User: A tyrosine on one loop of an archaeal ASCH domain-containing protein lies against a helix of this minibinder. How do the two fit together?

Target: MAIPANIGPPKTIVFHHPGLEPKLREQFVYQAYVTAAEVQRQKFIPGNRLVLKFNDEVIGEGQIILCEPVTLGDLSPYDAMVGGYENVDALRKDCWTRLIGQVKKPEAVEFYKILYRWL

Starting binder: MEEAMKRIVAIAKRTREEASKLSSGEEIERVGLKGFSDFLDVFADVRSERSAQGASQEEIRREVRFGRRLFKRLVASDDDPDDVYREFLAEQ

Reply: That tyrosine, the target's Y30, meets L33, F36, S37 and L40 on the binder's second helix. The third helix lies over the target's L66, E68 and Y78. None of these binders has been made or assayed; all structures and binding effects are predictions. Each design is compared with its parent, the best design so far.

User: Tell me what F36L does to affinity for the target.

Reply: It lowers predicted affinity, so F36 stays. The phenylalanine sits among the target's Y30, Y78 and V82, whereas leucine gives no reliable model of the complex. A smaller, nonaromatic side chain probably cannot span those residues.

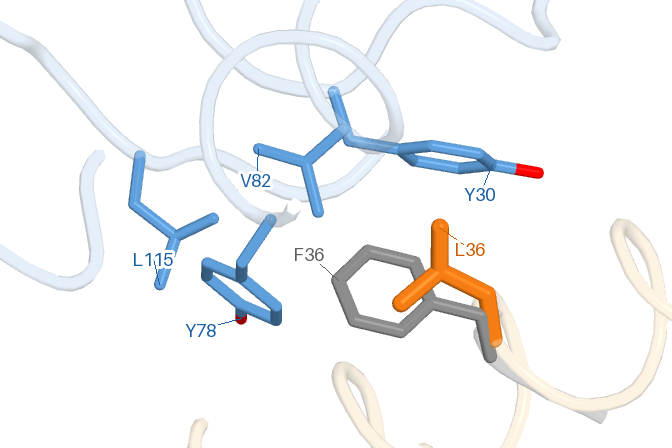
F36L, with the old side chain gray, the new one orange, and target Y30, Y78, V82 and L115 blue. Only one of the repeated predictions is pictured each time, with dashes for its possible hydrogen bonds; the description keeps to bonds found in a majority of the models.

User: If the D41Y design were made, would it lose grip on the target?

Reply: Yes, its grip is predicted to loosen, so D41 stays. This second-helix aspartate forms a salt bridge with the target's R117. With tyrosine, the binder cannot be placed confidently, plausibly because that charge pairing is gone.

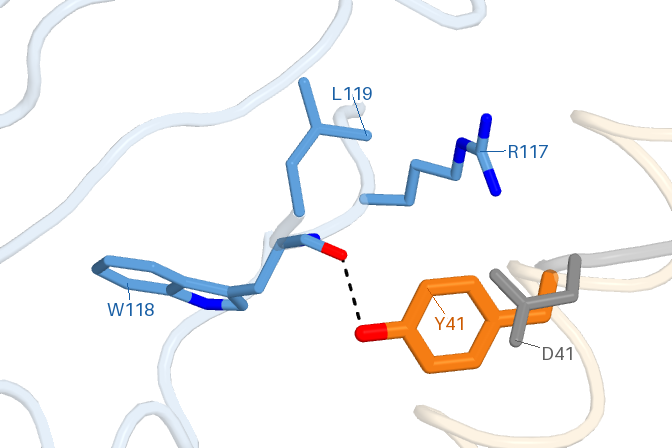
D41Y beside target R117, W118 and L119.

User: What is the expected affinity change for K72V?

Reply: A large predicted increase, making this design the parent. Both lysine and valine touch the target's Y78 from the third helix, and the binder's F36 now also reaches the target's M81. A compact, uncharged side chain may let this hydrophobic patch settle closer.

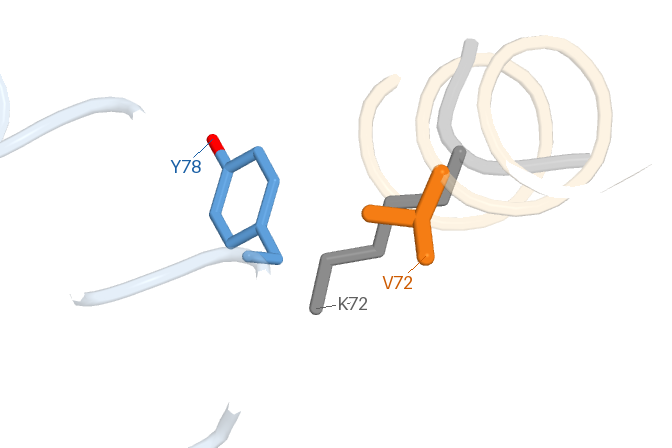
K72V beside target Y78.

User: After R68Y, does the binder bind more or less avidly?

Reply: Much less avidly, the prediction suggests, so R68 stays. This third-helix arginine forms a salt bridge with the target's E68 and touches its Y78, though it sits near the target's positive K113. Tyrosine rests on the target's L115 instead, which apparently cannot make up for the lost bridge.

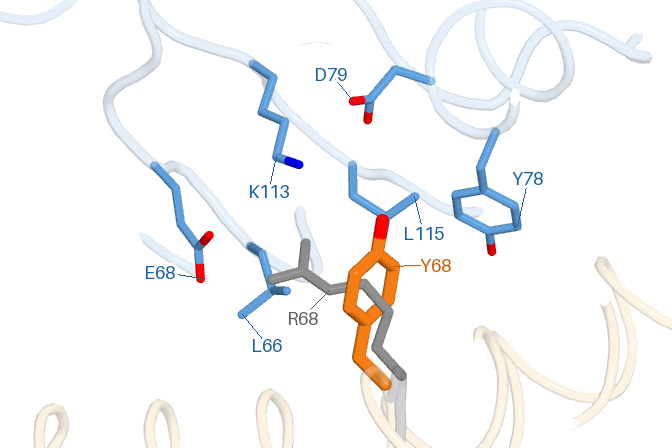
R68Y among target L66, E68, Y78, K113 and L115.

User: Tell me what R68N does to affinity.

Reply: It sharply lowers predicted affinity, and the parent stands. Asparagine touches the target's L66 and hydrogen-bonds to its Y78, but cannot form a salt bridge with its E68. Both neutral replacements suggest that the charge matters, although both also separate the binder's F36 from the target's M81.

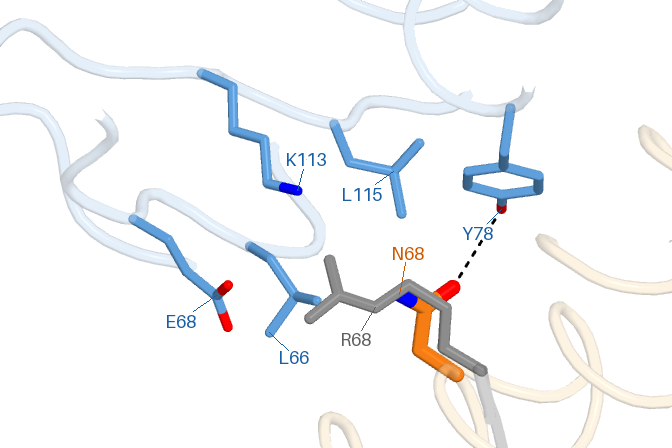
R68N among target L66, E68, Y78, K113 and L115.

User: Would a V72F design lose grip?

Reply: Yes, its modelled grip loosens, so V72 stays. Phenylalanine keeps the target's Y78 and adds its M81, but the binder's F36 loses M81 and the binder's F71 loses Y78. The ring may crowd its neighbours, consistent with valine also outperforming the longer lysine.

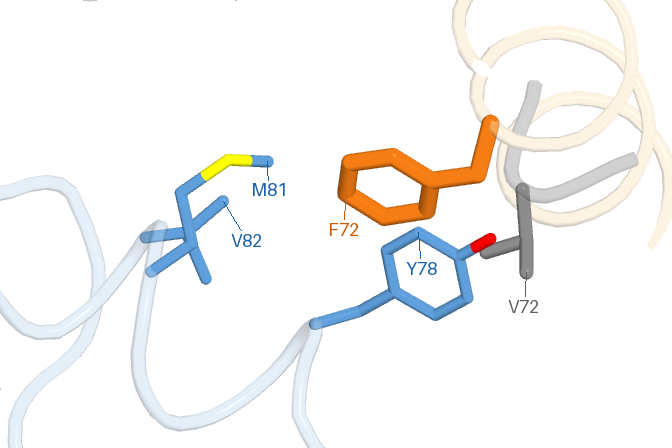
V72F beside target Y78, M81 and V82.

User: What affinity change is expected for F43L?

Reply: A predicted increase, so L43 joins V72 in the parent. Either side chain rests on the target's I65 from the second helix. Leucine may fit that strand more comfortably, but the contacts alone do not explain the gain.

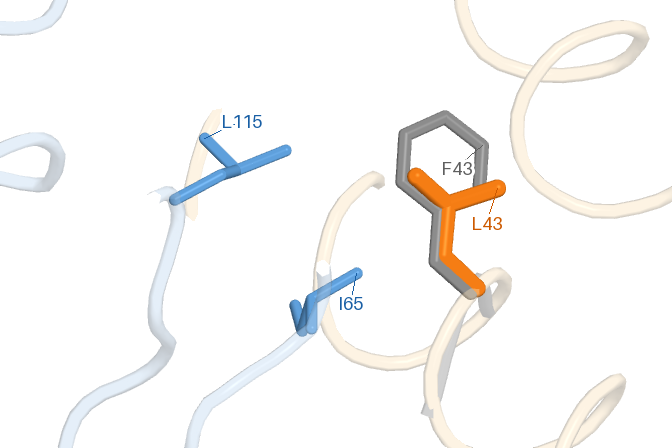
F43L beside target I65 and L115.

User: After R65A, is binding more or less avid?

Reply: Far less avid, by prediction, so R65 stays. This third-helix arginine lies along the target's L66 and E68, forming a salt bridge with the latter. Alanine only grazes L66, so the cost probably reflects losing both packing and charge pairing.

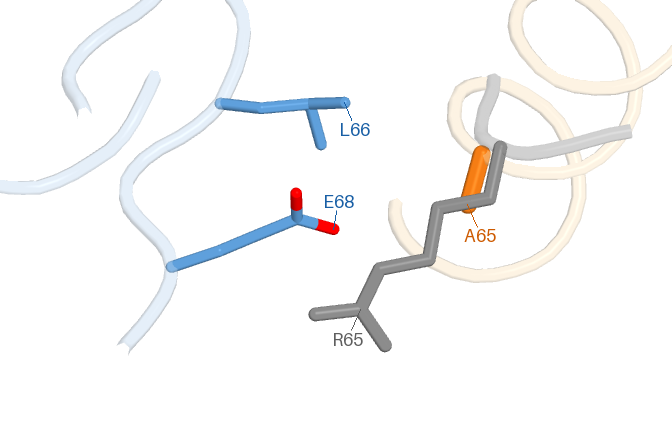
R65A beside target L66 and E68.

User: Tell me what V64L does to affinity.

Reply: It raises predicted affinity, and L64 is carried into the parent. From the third helix, valine touches the target's L66, while leucine also reaches its P46. The extra reach probably helps, though contacts shift elsewhere too: the binder's E29 and L33 gain the target's M81, and the binder's V72 leaves the target's Y78.

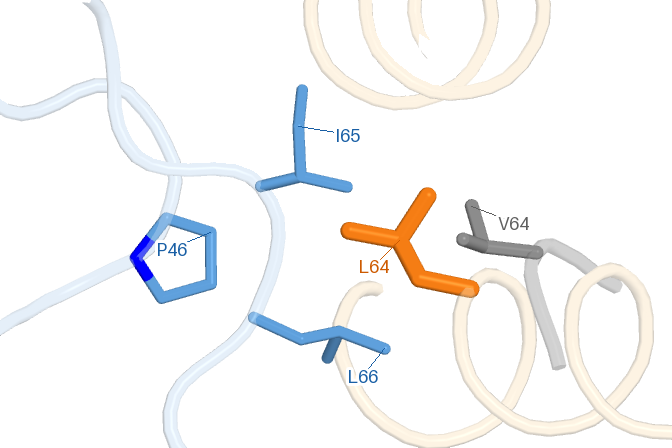
V64L beside target P46, I65 and L66.

User: If L40T were made, would the binder lose grip?

Reply: Yes, a looser grip is expected, so L40 stays. Leucine, midway along the second helix, spans the target's Y30, I65, L115 and R117. Threonine no longer reaches L115, and is probably too short and polar for this largely hydrophobic spot.

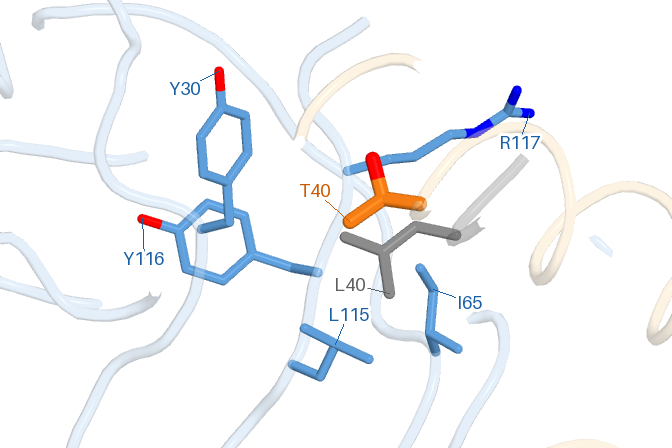
L40T among target Y30, I65, L115 and R117.

User: What is the expected affinity change for F36Y?

Reply: None to speak of in the prediction, so the parent keeps F36. Tyrosine preserves the ring's contacts with the target's Y30, Y78 and V82 and adds a hydrogen bond to its Q31. That bond may merely repay the cost of taking the hydroxyl out of water.

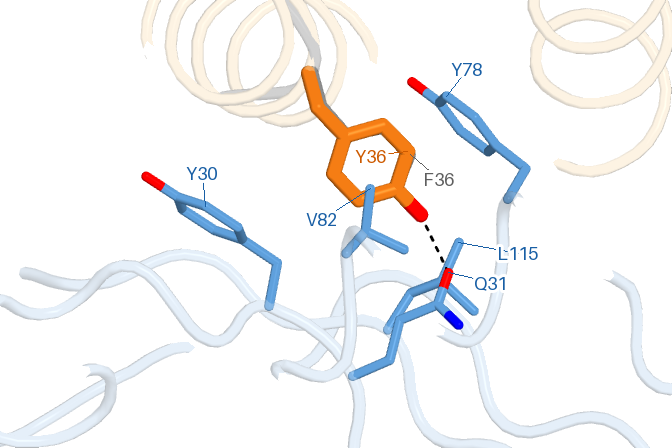
F36Y among target Y30, Q31, Y78 and V82.

User: After E29F, does it bind more or less avidly?

Reply: Less avidly, as modelled, so E29 stays. This second-helix glutamate touches the target's M81, while phenylalanine meets its F28 instead. The binder's L33 also loses its packing against the target's Y30, M81 and V82, suggesting that the new contact unseats this end of the helix.

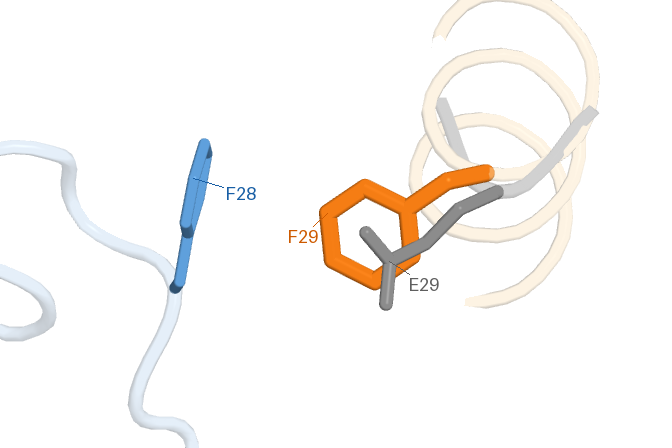
E29F beside target F28, with the old binder overlaid on the new pose.

User: Tell me what A44R does to affinity.

Reply: It greatly lowers predicted affinity, so A44 stays. Alanine on the second helix tucks against the target's R117, whereas arginine yields no trustworthy bound arrangement. Crowding and repulsion between the two arginines are both plausible causes.

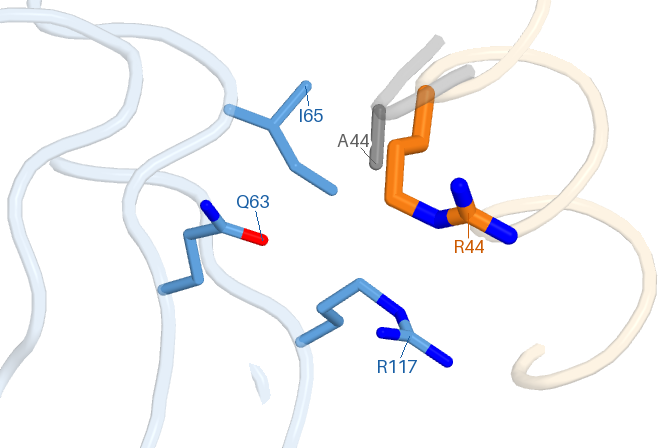
A44R beside target Q63, I65 and R117.

User: Would an R47L design lose grip?

Reply: No, its predicted grip stays about the same, and the parent keeps R47. Both side chains reach from the second helix to the target's P46 and G47. Arginine probably contributes through its hydrocarbon stem, which leucine can mimic.

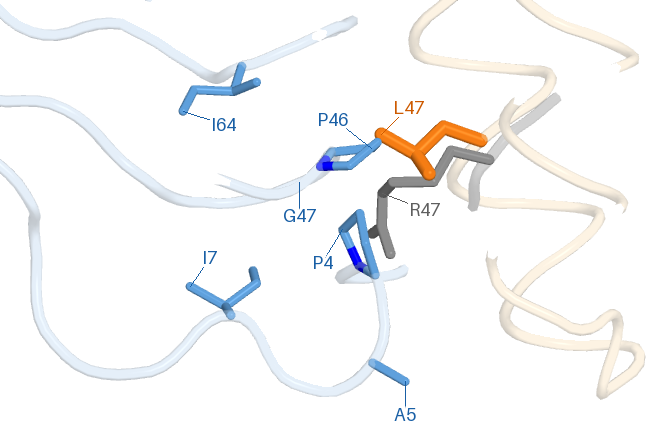
R47L near target A5, P46 and G47.

User: What affinity change is expected for V75F?

Reply: Essentially none is predicted, so V75 stays. Valine touches the target's Y78 from the third helix, and phenylalanine adds its M81. Losses elsewhere may offset that, including the contact between the binder's L40 and the target's I65.

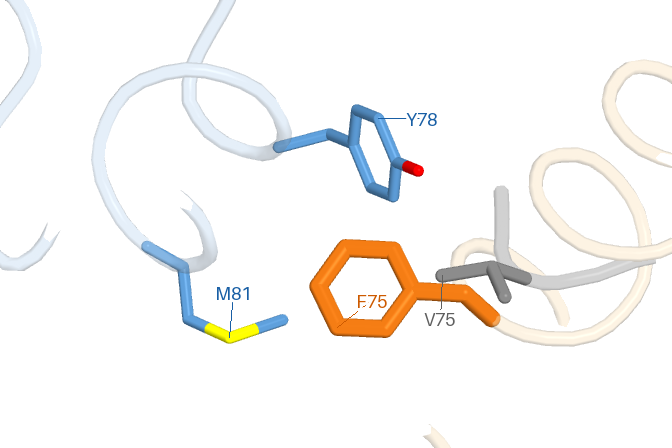
V75F beside target Y78 and M81.

User: After R61E, is binding more or less avid?

Reply: Apparently neither; computed binding looks unchanged, and R61 stays. Both residues touch the target's P46 from the third helix without forming a salt bridge to the target, which may be why reversing the charge matters so little.

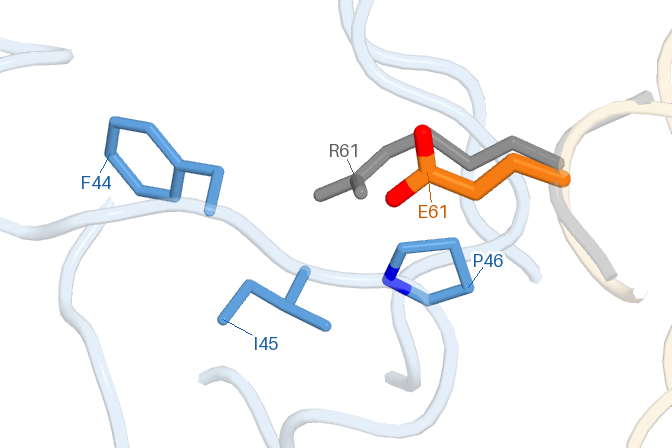
R61E beside target F44, I45 and P46.

User: Tell me what R47I does to affinity.

Reply: It leaves predicted affinity about unchanged, so the parent stands. Isoleucine keeps arginine's contacts with the target's P46 and G47 and adds its I65, while the binder's L33 loses the target's M81 and V82. As with leucine, the position seems tolerant.

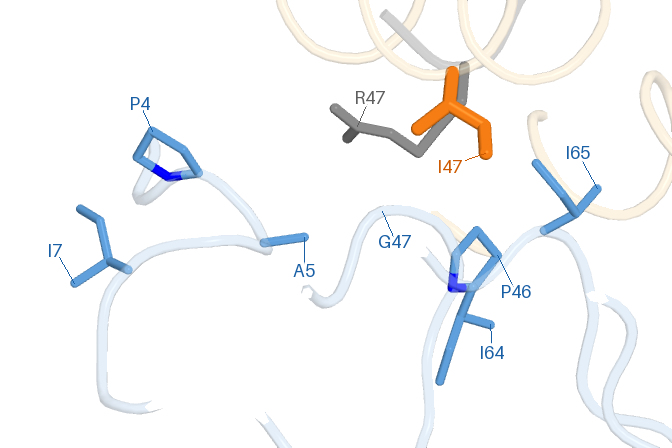
R47I near target A5, P46, G47 and I65.

User: Which design is best overall?

Reply: The one carrying K72V, F43L and V64L. It is predicted to bind far better than the start, with a confidently modelled interface.

Its sequence: MEEAMKRIVAIAKRTREEASKLSSGEEIERVGLKGFSDFLDVLADVRSERSAQGASQEEIRRELRFGRRLFVRLVASDDDPDDVYREFLAEQ

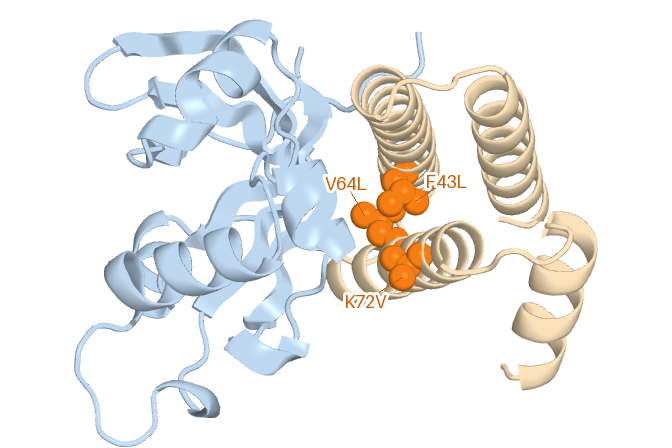
The whole final complex, with the target pale blue, the binder pale orange and the mutated side chains L43, L64 and V72 as orange spheres.

User: What does this target want from a binder?

Reply: The predictions favor a hydrophobic centre flanked by salt bridges. The centre calls for an aromatic ring at binder position 36, phenylalanine or tyrosine, against the target's Y30, Y78 and V82. Leucines at binder positions 40, 43 and 64 cover the adjoining target surface of I65, L66, L115 and P46. On one flank, the binder's D41 pairs with the target's R117, with a small alanine close by at binder position 44. On the other, the binder's R65 and R68 both pair with the target's E68, and a compact valine suits binder position 72.

Binder positions 47, 61 and 75 tolerate the replacements tried. The predictions argue against removing those salt bridges, shrinking the binder's F36 or L40, placing a bulky positive residue at its position 44, or putting phenylalanine at its position 29 or 72, where a new contact comes at the expense of existing ones.